The target is a MarR family DNA-binding transcriptional regulator from Curtobacterium: MAPGPSLLHAAFDALIRVETEVWSDIDTAVTAACGMPLSRFETMSVMGSTPDCRVADIADALSITRGGASKIVERIRADGLCERTANPDDGRSAFFVLTPAGAAALDRARSAFDDALRRRVGGRLDDAALHQLVGLLEALRRVPSDEREEPTR

The starting design is a 93-residue minibinder: HRLSVRERKRALREVLERLQRHKEDPKVSGGAEFVAAIEELIDFAQDDDPEVSDEAIAAIRGLVKFLRYQLPDLFRKYAKRFLRVYGEYAARR

Co-folded model of the target and the binder:
């Protein structure tokens, strides 16, 4: 039997509120610990884990516009934390890679992020509750169609 | 003498257009006029008519995403107010 509209609205509102609250709390903690906003940490994390990383890859990973991704990448580059290299196969796009200073800053921010996440979420939900939460959230997600979720080759 | 719903919706759309122009112009993003438009948007989110408040709330959700990535210091200043607005909106439902 499908849930009624009142409960569906409550679930939707709760998802938005908890996402905003948790994101904000983690952002505050990471910024206080290492001076890096969470959005920069997320961007640099994509750079560090994506070979031949382009602005489009960052935009897709973070679900932001390419213009928005380009602006944050340029600020990271201007601070000396990443550098632009030419794409030999397409001169209209560029690759971005972390500098040694960027990689070091990312490592410090990752430690702050892990600590903040442990306190904010791990301190409230034990492992069994977290497994249940992950399962419920996965049930709400659309199956990704951009790589391994394609059933054919 | 209160503005009609139609007039309030038009005023809201004018605020949304101002916000969009400020998002597109880095020289004015984060400035006093941008902040004033955010404050007006928050006021519309508290409107008692759902045709106004629903649209304003949806716009705040989009603004949160912009602020997080483009103006994180400003996002941090507004985060608690956005959460309060979301809670009041949810309670009216």
């Amino acid at each position: 039997m499908a849930p009624g509209p009142s409960l569906l609205h409550a679930a939707f509102d709760a998802l938005i509120r908890v996402e905003t609250e948790v994101w904000s709390d983690i952002d505050t903690a990471v910024t206080a610990a290492c001076g890096m906003p969470l959005s920069r940490f997320e961007t640099m994390s994509v750079m560090g884990s994506t070979p031949d990383c382009r602005v489009a890859d960052i935009a897709d990973a973070l679900s932001i516009t390419r213009g928005g991704a380009s602006k944050i990448v340029e600020r990271i580059r201007a601070d000396g934390l990443c550098e632009r290299t030419a794409n030999p196969d397409d001169g209209r796009s560029a690759f971005f890679v972390l500098t040694p200073a960027g990689a070091a800053a990312l490592d410090r921010a990752r430690s702050a992020f892990d600590d903040a996440l442990r306190r904010r979420v791990g301190g409230r939900l034990d492992d069994a509750a977290l497994h249940q939460l992950v399962g419920l959230l996965e049930a709400l997600r659309r199956v990704p169609s951009d790589e391994r979720e394609e059933p054919t080759r | 003498h209160r503005l009609s719903v139609r007039e309030r919706k038009r005023a809201l759309r004018e605020v949304l257009e101002r916000l969009q122009r400020h998002k597109e112009d880095p020289k004015v993003s984060g400035g006093a006029e941008f902040v004033a438009a955010i404050e007006e948007l928050i006021d519309f989110a508290q409107d008692d008519d759902p045709e106004v408040s629903d649209e304003a709330i949806a716009a705040i959700r989009g603004l949160v995403k912009f602020l997080r990535y483009q103006l994180p210091d400003l996002f941090r200043k507004y985060a608690k107010r956005f959460l309060r607005v979301y809670g009041e909106y949810a309670a009216r439902r």

The site runs along the target's helical stretch from His9 to Thr31, mixing hydrophobic and charged residues, and takes in Ser39, Glu42, Ile64 and their neighbours. The binder meets it with helices 3 and 4. All structures and effects on binding here are computational predictions, not measurements. Each round is compared with the parent sequence, the best design so far.

Round 1. Binder Arg61 touches target Phe12 and Ile16, Arg68 forms a salt bridge with target Glu19 and contacts Trp23 and Ser39, and Leu83 rests on target Thr20 and Glu21. Does a variant with R61W, R68M and L83Y retain, exceed or fall short of the parent's binding?

Result: It is predicted to fall far short. No reliable binding arrangement emerges, so the loss cannot be traced to one mutation.

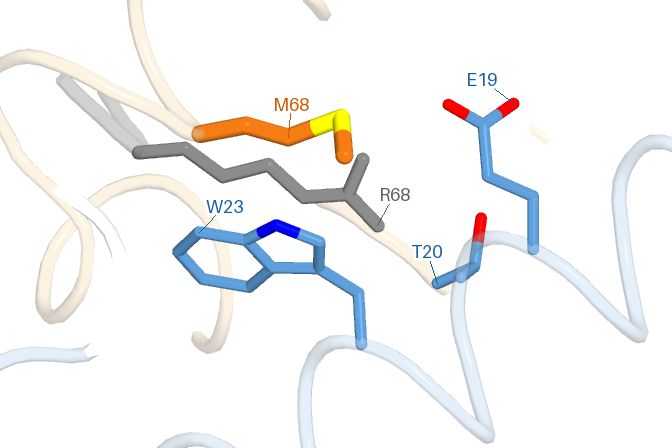
R68M near target Glu19, Thr20 and Trp23, with the old side chain gray, the new one orange and target residues blue. Here and below, any dashes link polar atoms that lie close in one sampled model; the text counts only contacts that most of the models share.

Round 2. In helix 3, binder Ile57 makes no steady contact, while Tyr69 lies against target Ser39, Glu42 and Ile64, with a hydrogen bond to Glu42 and a backbone one to Arg75. Are I57V and Y69W likely to reinforce the interaction?

Result: Yes, it is predicted to be reinforced, and both mutations carry forward. Trp69 gives up those hydrogen bonds but adds target Trp23, Leu62 and Ile72 to its packing. Binder Arg61 loses target Ile16, and binder Lys65 loses target Ser63 and Ile64. The larger ring plausibly fills a hydrophobic pocket better, though I57V may also contribute.

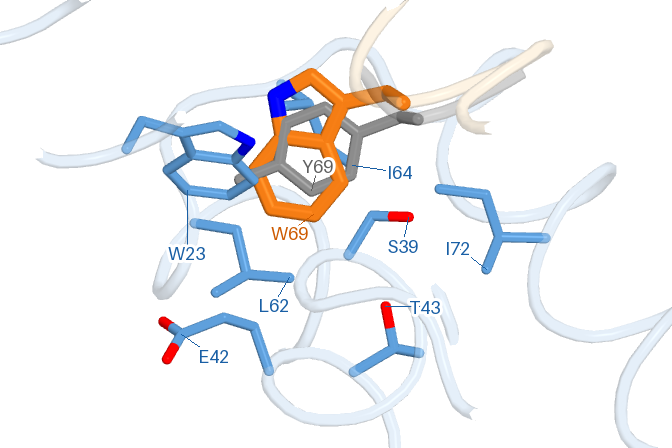
Y69W among target Trp23, Ser39, Glu42, Leu62, Ile64 and Ile72.

Round 3. Binder Arg61, in helix 3, now touches only target Phe12. Is it true that R61H would impair recognition of the target?

Result: True, predicted recognition is impaired, and the parent stays. His61 touches target Ile16 instead. Arginine's reach or charge may suit this spot near target Asp13 better than a short ring does.

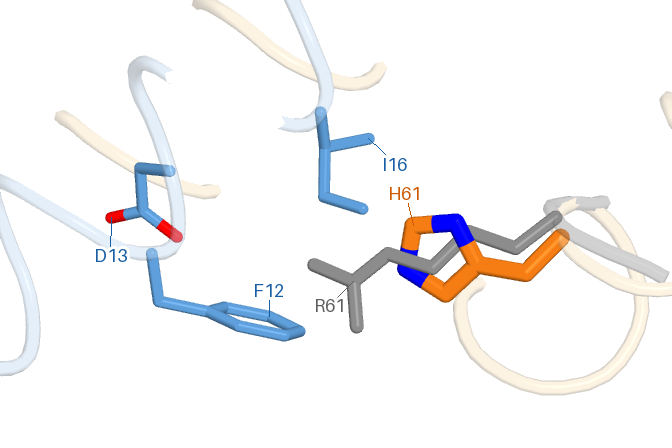
R61H beside target Phe12, Asp13 and Ile16.

Round 4. Binder Arg61 touches target Phe12, while binder Gln70 hydrogen-bonds to the backbone of target Gly68 and leans on Lys71. Is R61K with Q70E a gain or a loss for binding?

Result: A large predicted loss, with no dependable model of the complex. Glutamate cannot donate a hydrogen bond as glutamine does, which may matter at Gly68, but R61K could also be responsible.

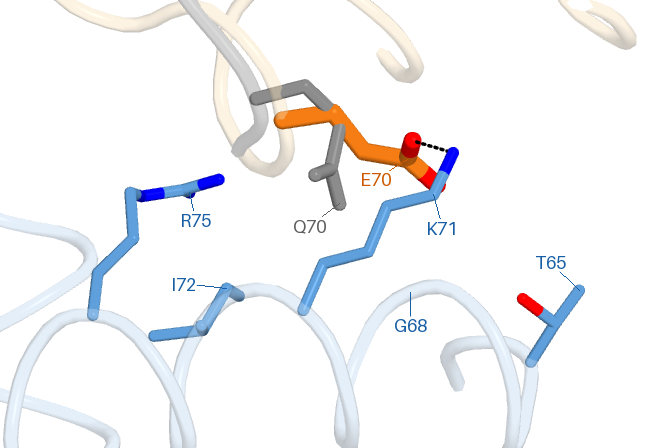
Q70E near target Gly68, Lys71 and Arg75.

Round 5. Binder Arg76, in helix 4, forms a salt bridge with target Asp27 and both touches and hydrogen-bonds to Thr31. What would you expect R76Y to do to binding strength?

Result: It is expected to weaken binding greatly, and the binder can no longer be placed with confidence. Tyrosine has no positive charge to offer Asp27, suggesting that this polar pairing is an anchor.

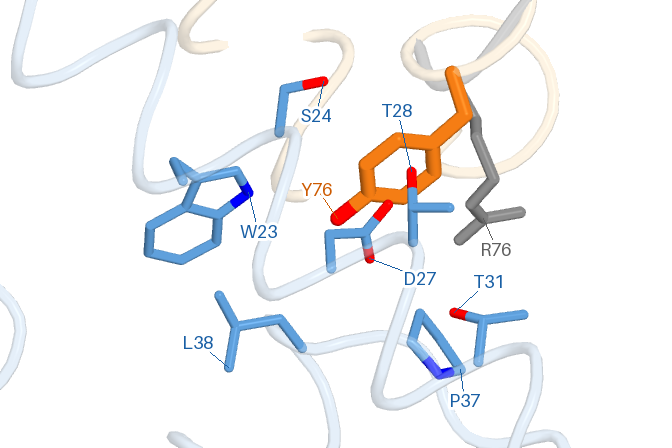
R76Y laid onto the earlier design's pose, near target Asp27, Thr31 and Pro37.

Round 6. Binder Arg68, in helix 3, pairs with target Glu19, lies against Trp23 and has a backbone hydrogen bond to Ser39. Does R68Q retain, exceed or fall short of the parent's binding?

Result: It exceeds it in the prediction and joins the parent sequence. Gln68 keeps the Trp23 contact, binder Lys65 takes over the salt bridge to Glu19, and binder Phe75 gains target Thr20. The smaller, neutral side chain may let its neighbours settle more favorably.

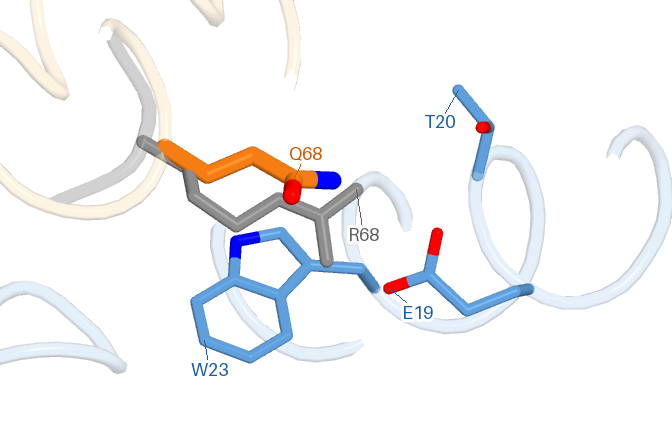
R68Q beside target Glu19, Thr20 and Trp23.

Round 7. Binder Arg61 now pairs with target Asp13 as well as touching Phe12, and binder Leu83, in helix 4, rests on target Thr20 and Glu21. Are R61W and L83H likely to reinforce the interaction?

Result: No, the modelled interaction is severely undermined. Trp61 touches only target Ile16, His83 hydrogen-bonds to Glu21 but leaves Thr20, and binder Tyr86 loses Ile16. The lost salt bridge and packing may outweigh the new bond, though neither mutation can be singled out.

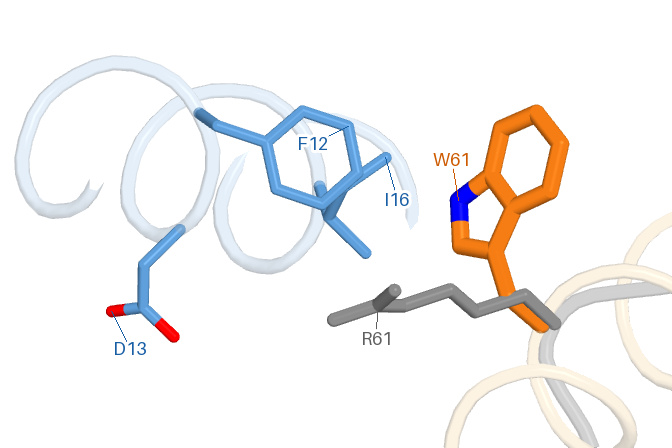
R61W beside target Phe12, Asp13 and Ile16.

Round 8. Binder Arg61 contacts target Phe12 and Asp13, Lys65 pairs with target Glu19, and Phe75 covers target Thr20, Trp23 and Ser24. Is it true that R61V, K65N and F75S would impair recognition?

Result: Not true; predicted recognition stays about steady, and the parent is kept. Val61 touches target Ile16, Asn65 touches target Arg153, and Ser75 has no lasting contact. A new hydrogen bond from binder Gln68 to Glu19 may compensate in part, but the contacts do not fully explain this tolerance.

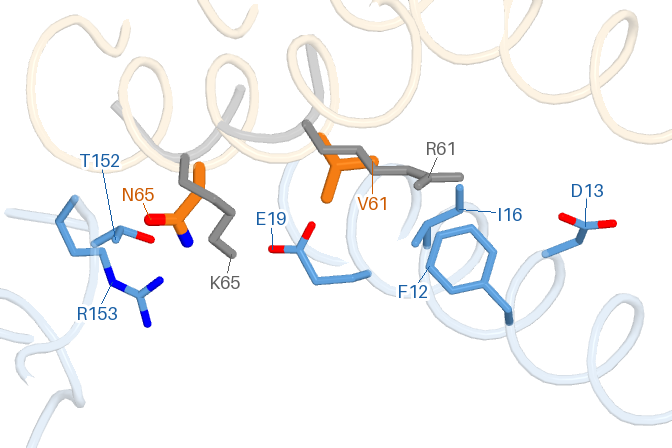
R61V and K65N with target Phe12, Asp13, Ile16, Glu19 and Arg153.

Round 9. Binder Ser29, in a loop, and Gly62, in helix 3, have no steady target contact, while Leu83 meets target Thr20 and Glu21. Are S29D, G62V and L83I together a gain or a loss?

Result: A predicted gain, and all three carry forward. Ile83 touches the same residues, and Asp29 and Val62 gain no partners, so the contacts leave the improvement unexplained. A subtle change in the binder's own packing is one possibility.

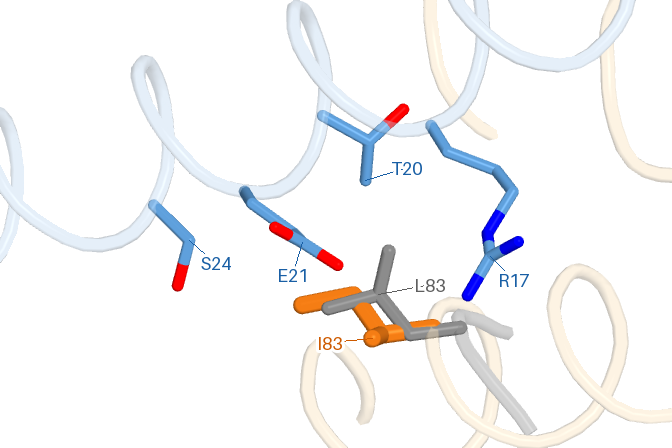
L83I near target Arg17, Thr20, Glu21 and Ser24.

Round 10. Binder Gln68 touches target Trp23 and has a backbone hydrogen bond to Ser39, while binder Phe75, in helix 4, covers target Thr20, Trp23 and Ser24. What would you expect Q68R and F75Y to do to binding strength?

Result: They are expected to weaken it sharply. Arg68 reclaims target Glu19 from binder Lys65, and Tyr75 hydrogen-bonds to Ser24 but leaves Thr20. Binder Trp69 and Tyr86 lose target Glu42 and Arg17, respectively. Reversing round 6 probably accounts for some of the loss, and the added hydroxyl may disturb packing further.

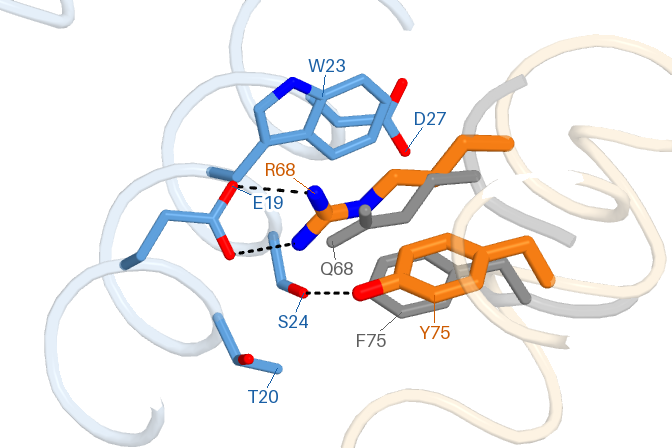
Q68R and F75Y with target Glu19, Thr20, Trp23 and Ser24.

Round 11. Binder Leu67 has no steady target contact, Gln68 meets target Trp23 and Ser39, and Gly87 only grazes target Arg17. Does a variant with L67Q, Q68H and G87N retain, exceed or fall short of the parent's binding?

Result: Its computed binding falls far short, and its placement on the target is uncertain. A polar residue at 67 might unsettle the binder's core, but any of the three could contribute.

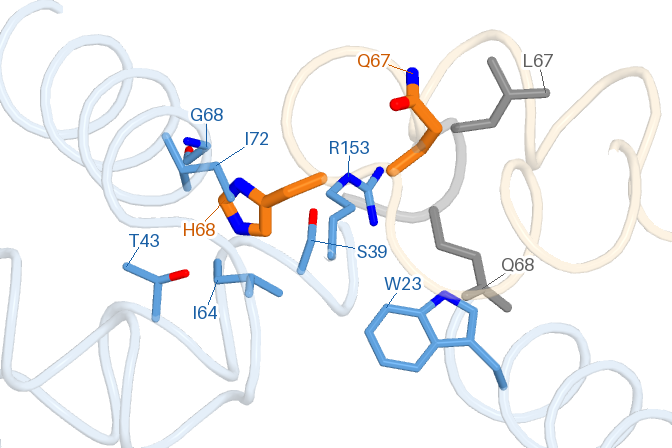
Q68H and L67Q laid onto the earlier design's pose, near target Trp23, Ser39 and Ile64.

Round 12. Binder Glu24, in helix 1, and Arg81 and Arg84, in helix 4, have no regular partners on the target. Are E24D, R81Q and R84E likely to reinforce the interaction?

Result: No, it is predicted to stay much as it is, and the mutations are set aside. The replacements also find no partners, suggesting that charge here matters little.

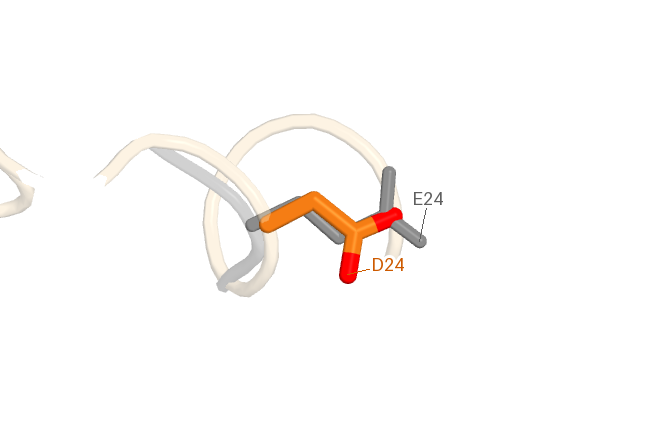
E24D, with no target residue close enough to draw.

Round 13. Binder Arg6, in helix 1, and Arg84 make no lasting contact with the target. Is it true that R6E and R84E would impair recognition?

Result: Not true; modelled recognition holds roughly level, and the parent stays. Neither glutamate engages the target, which probably explains the tolerance, although binder Ala90 loses its contact with target Asp13.

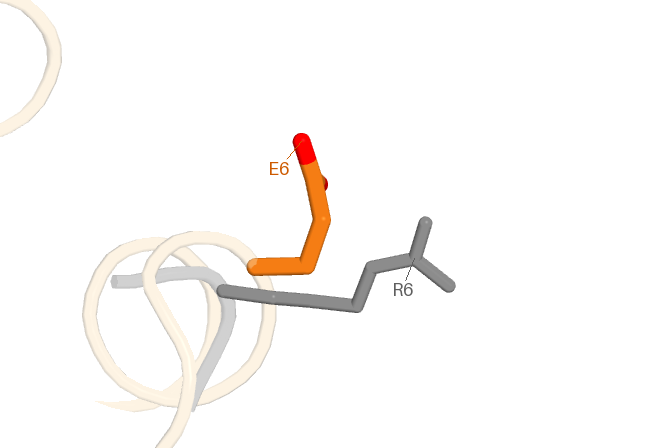
R6E, with no target residue near enough to show.

Round 14. Binder Gln68 meets target Trp23 and Ser39, and Tyr86, in helix 4, lies across target Ile16, Arg17 and Thr20. The binder's terminal Arg93 touches target His9 and pairs with Asp13. What would you expect Q68A, Y86F and R93Y to do to binding strength?

Result: The prediction is much weaker binding. Ala68 keeps Trp23, and binder Trp69 picks up a backbone hydrogen bond to Ser39, but binder Phe86 and Phe75 both lose Thr20, and Tyr93 merely brushes His9. The missing salt bridge and thinner packing are plausible causes, with each mutation's share unknown.

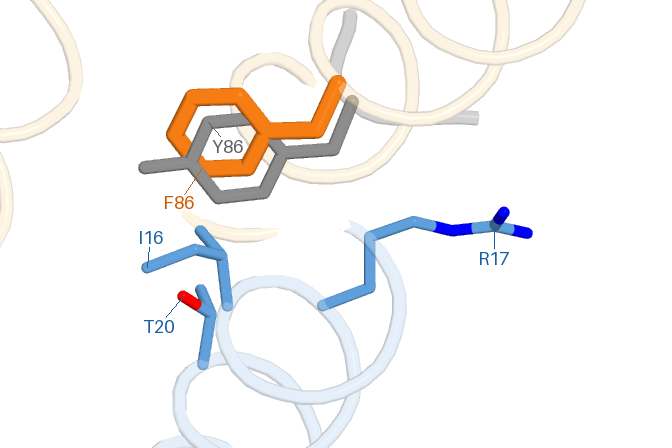
Y86F beside target Ile16, Arg17 and Thr20.

Round 15. Binder Ala37 and Gln46, in helix 2, have no steady target contact. Is A37L with Q46R a gain or a loss?

Result: Seemingly neither; the prediction is a wash, and the parent stays. Neither new side chain engages the target, probably because helix 2 lies outside the binding face.

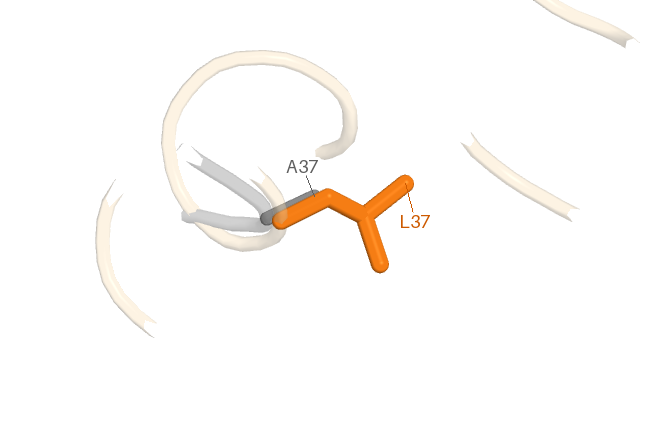
A37L, with no target residue close enough to draw.

The best design comes from round 9, carries S29D, I57V, G62V, R68Q, Y69W and L83I, and is predicted to bind far better than the start: HRLSVRERKRALREVLERLQRHKEDPKVDGGAEFVAAIEELIDFAQDDDPEVSDEAVAAIRVLVKFLQWQLPDLFRKYAKRFIRVYGEYAARR

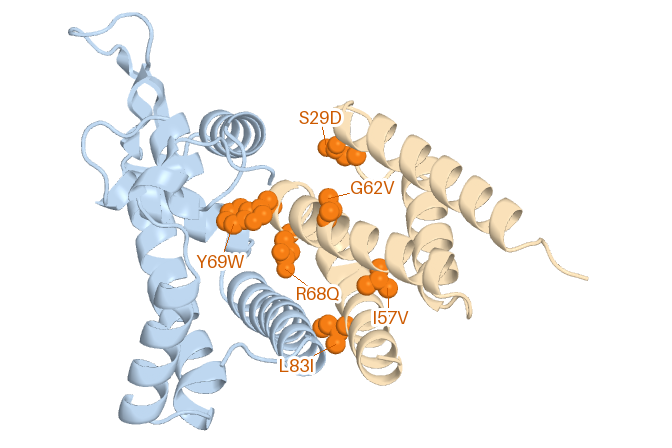
The final complex, with the target pale blue, the binder pale orange and side chains that differ from the start as orange spheres.

The predictions favor a binder that combines hydrophobic packing with well-placed positive charges. On helix 3, they favor tryptophan at 69 among target Trp23, Leu62, Ile64 and Ile72, and glutamine at 68, which leaves target Glu19 to binder Lys65. Glutamine at 70 supplies hydrogen bonds to target Gly68 and Arg75. On helix 4, they favor arginine at 76 for target Asp27 and Thr31, with isoleucine at 83 and tyrosine at 86 around target Thr20. Binder Arg61 and Arg93 both pair with target Asp13.

Single mutations argue against tyrosine at 76, histidine at 61 and arginine at 68. Tryptophan at 61, glutamate at 70 and aromatic rings at 83 fare poorly too, but are seen only alongside other changes. Binder Arg61, Lys65 and Phe75 can be replaced together by smaller residues at little predicted cost, so not every contact appears essential, and changing only surface charges away from the interface brings no predicted gain.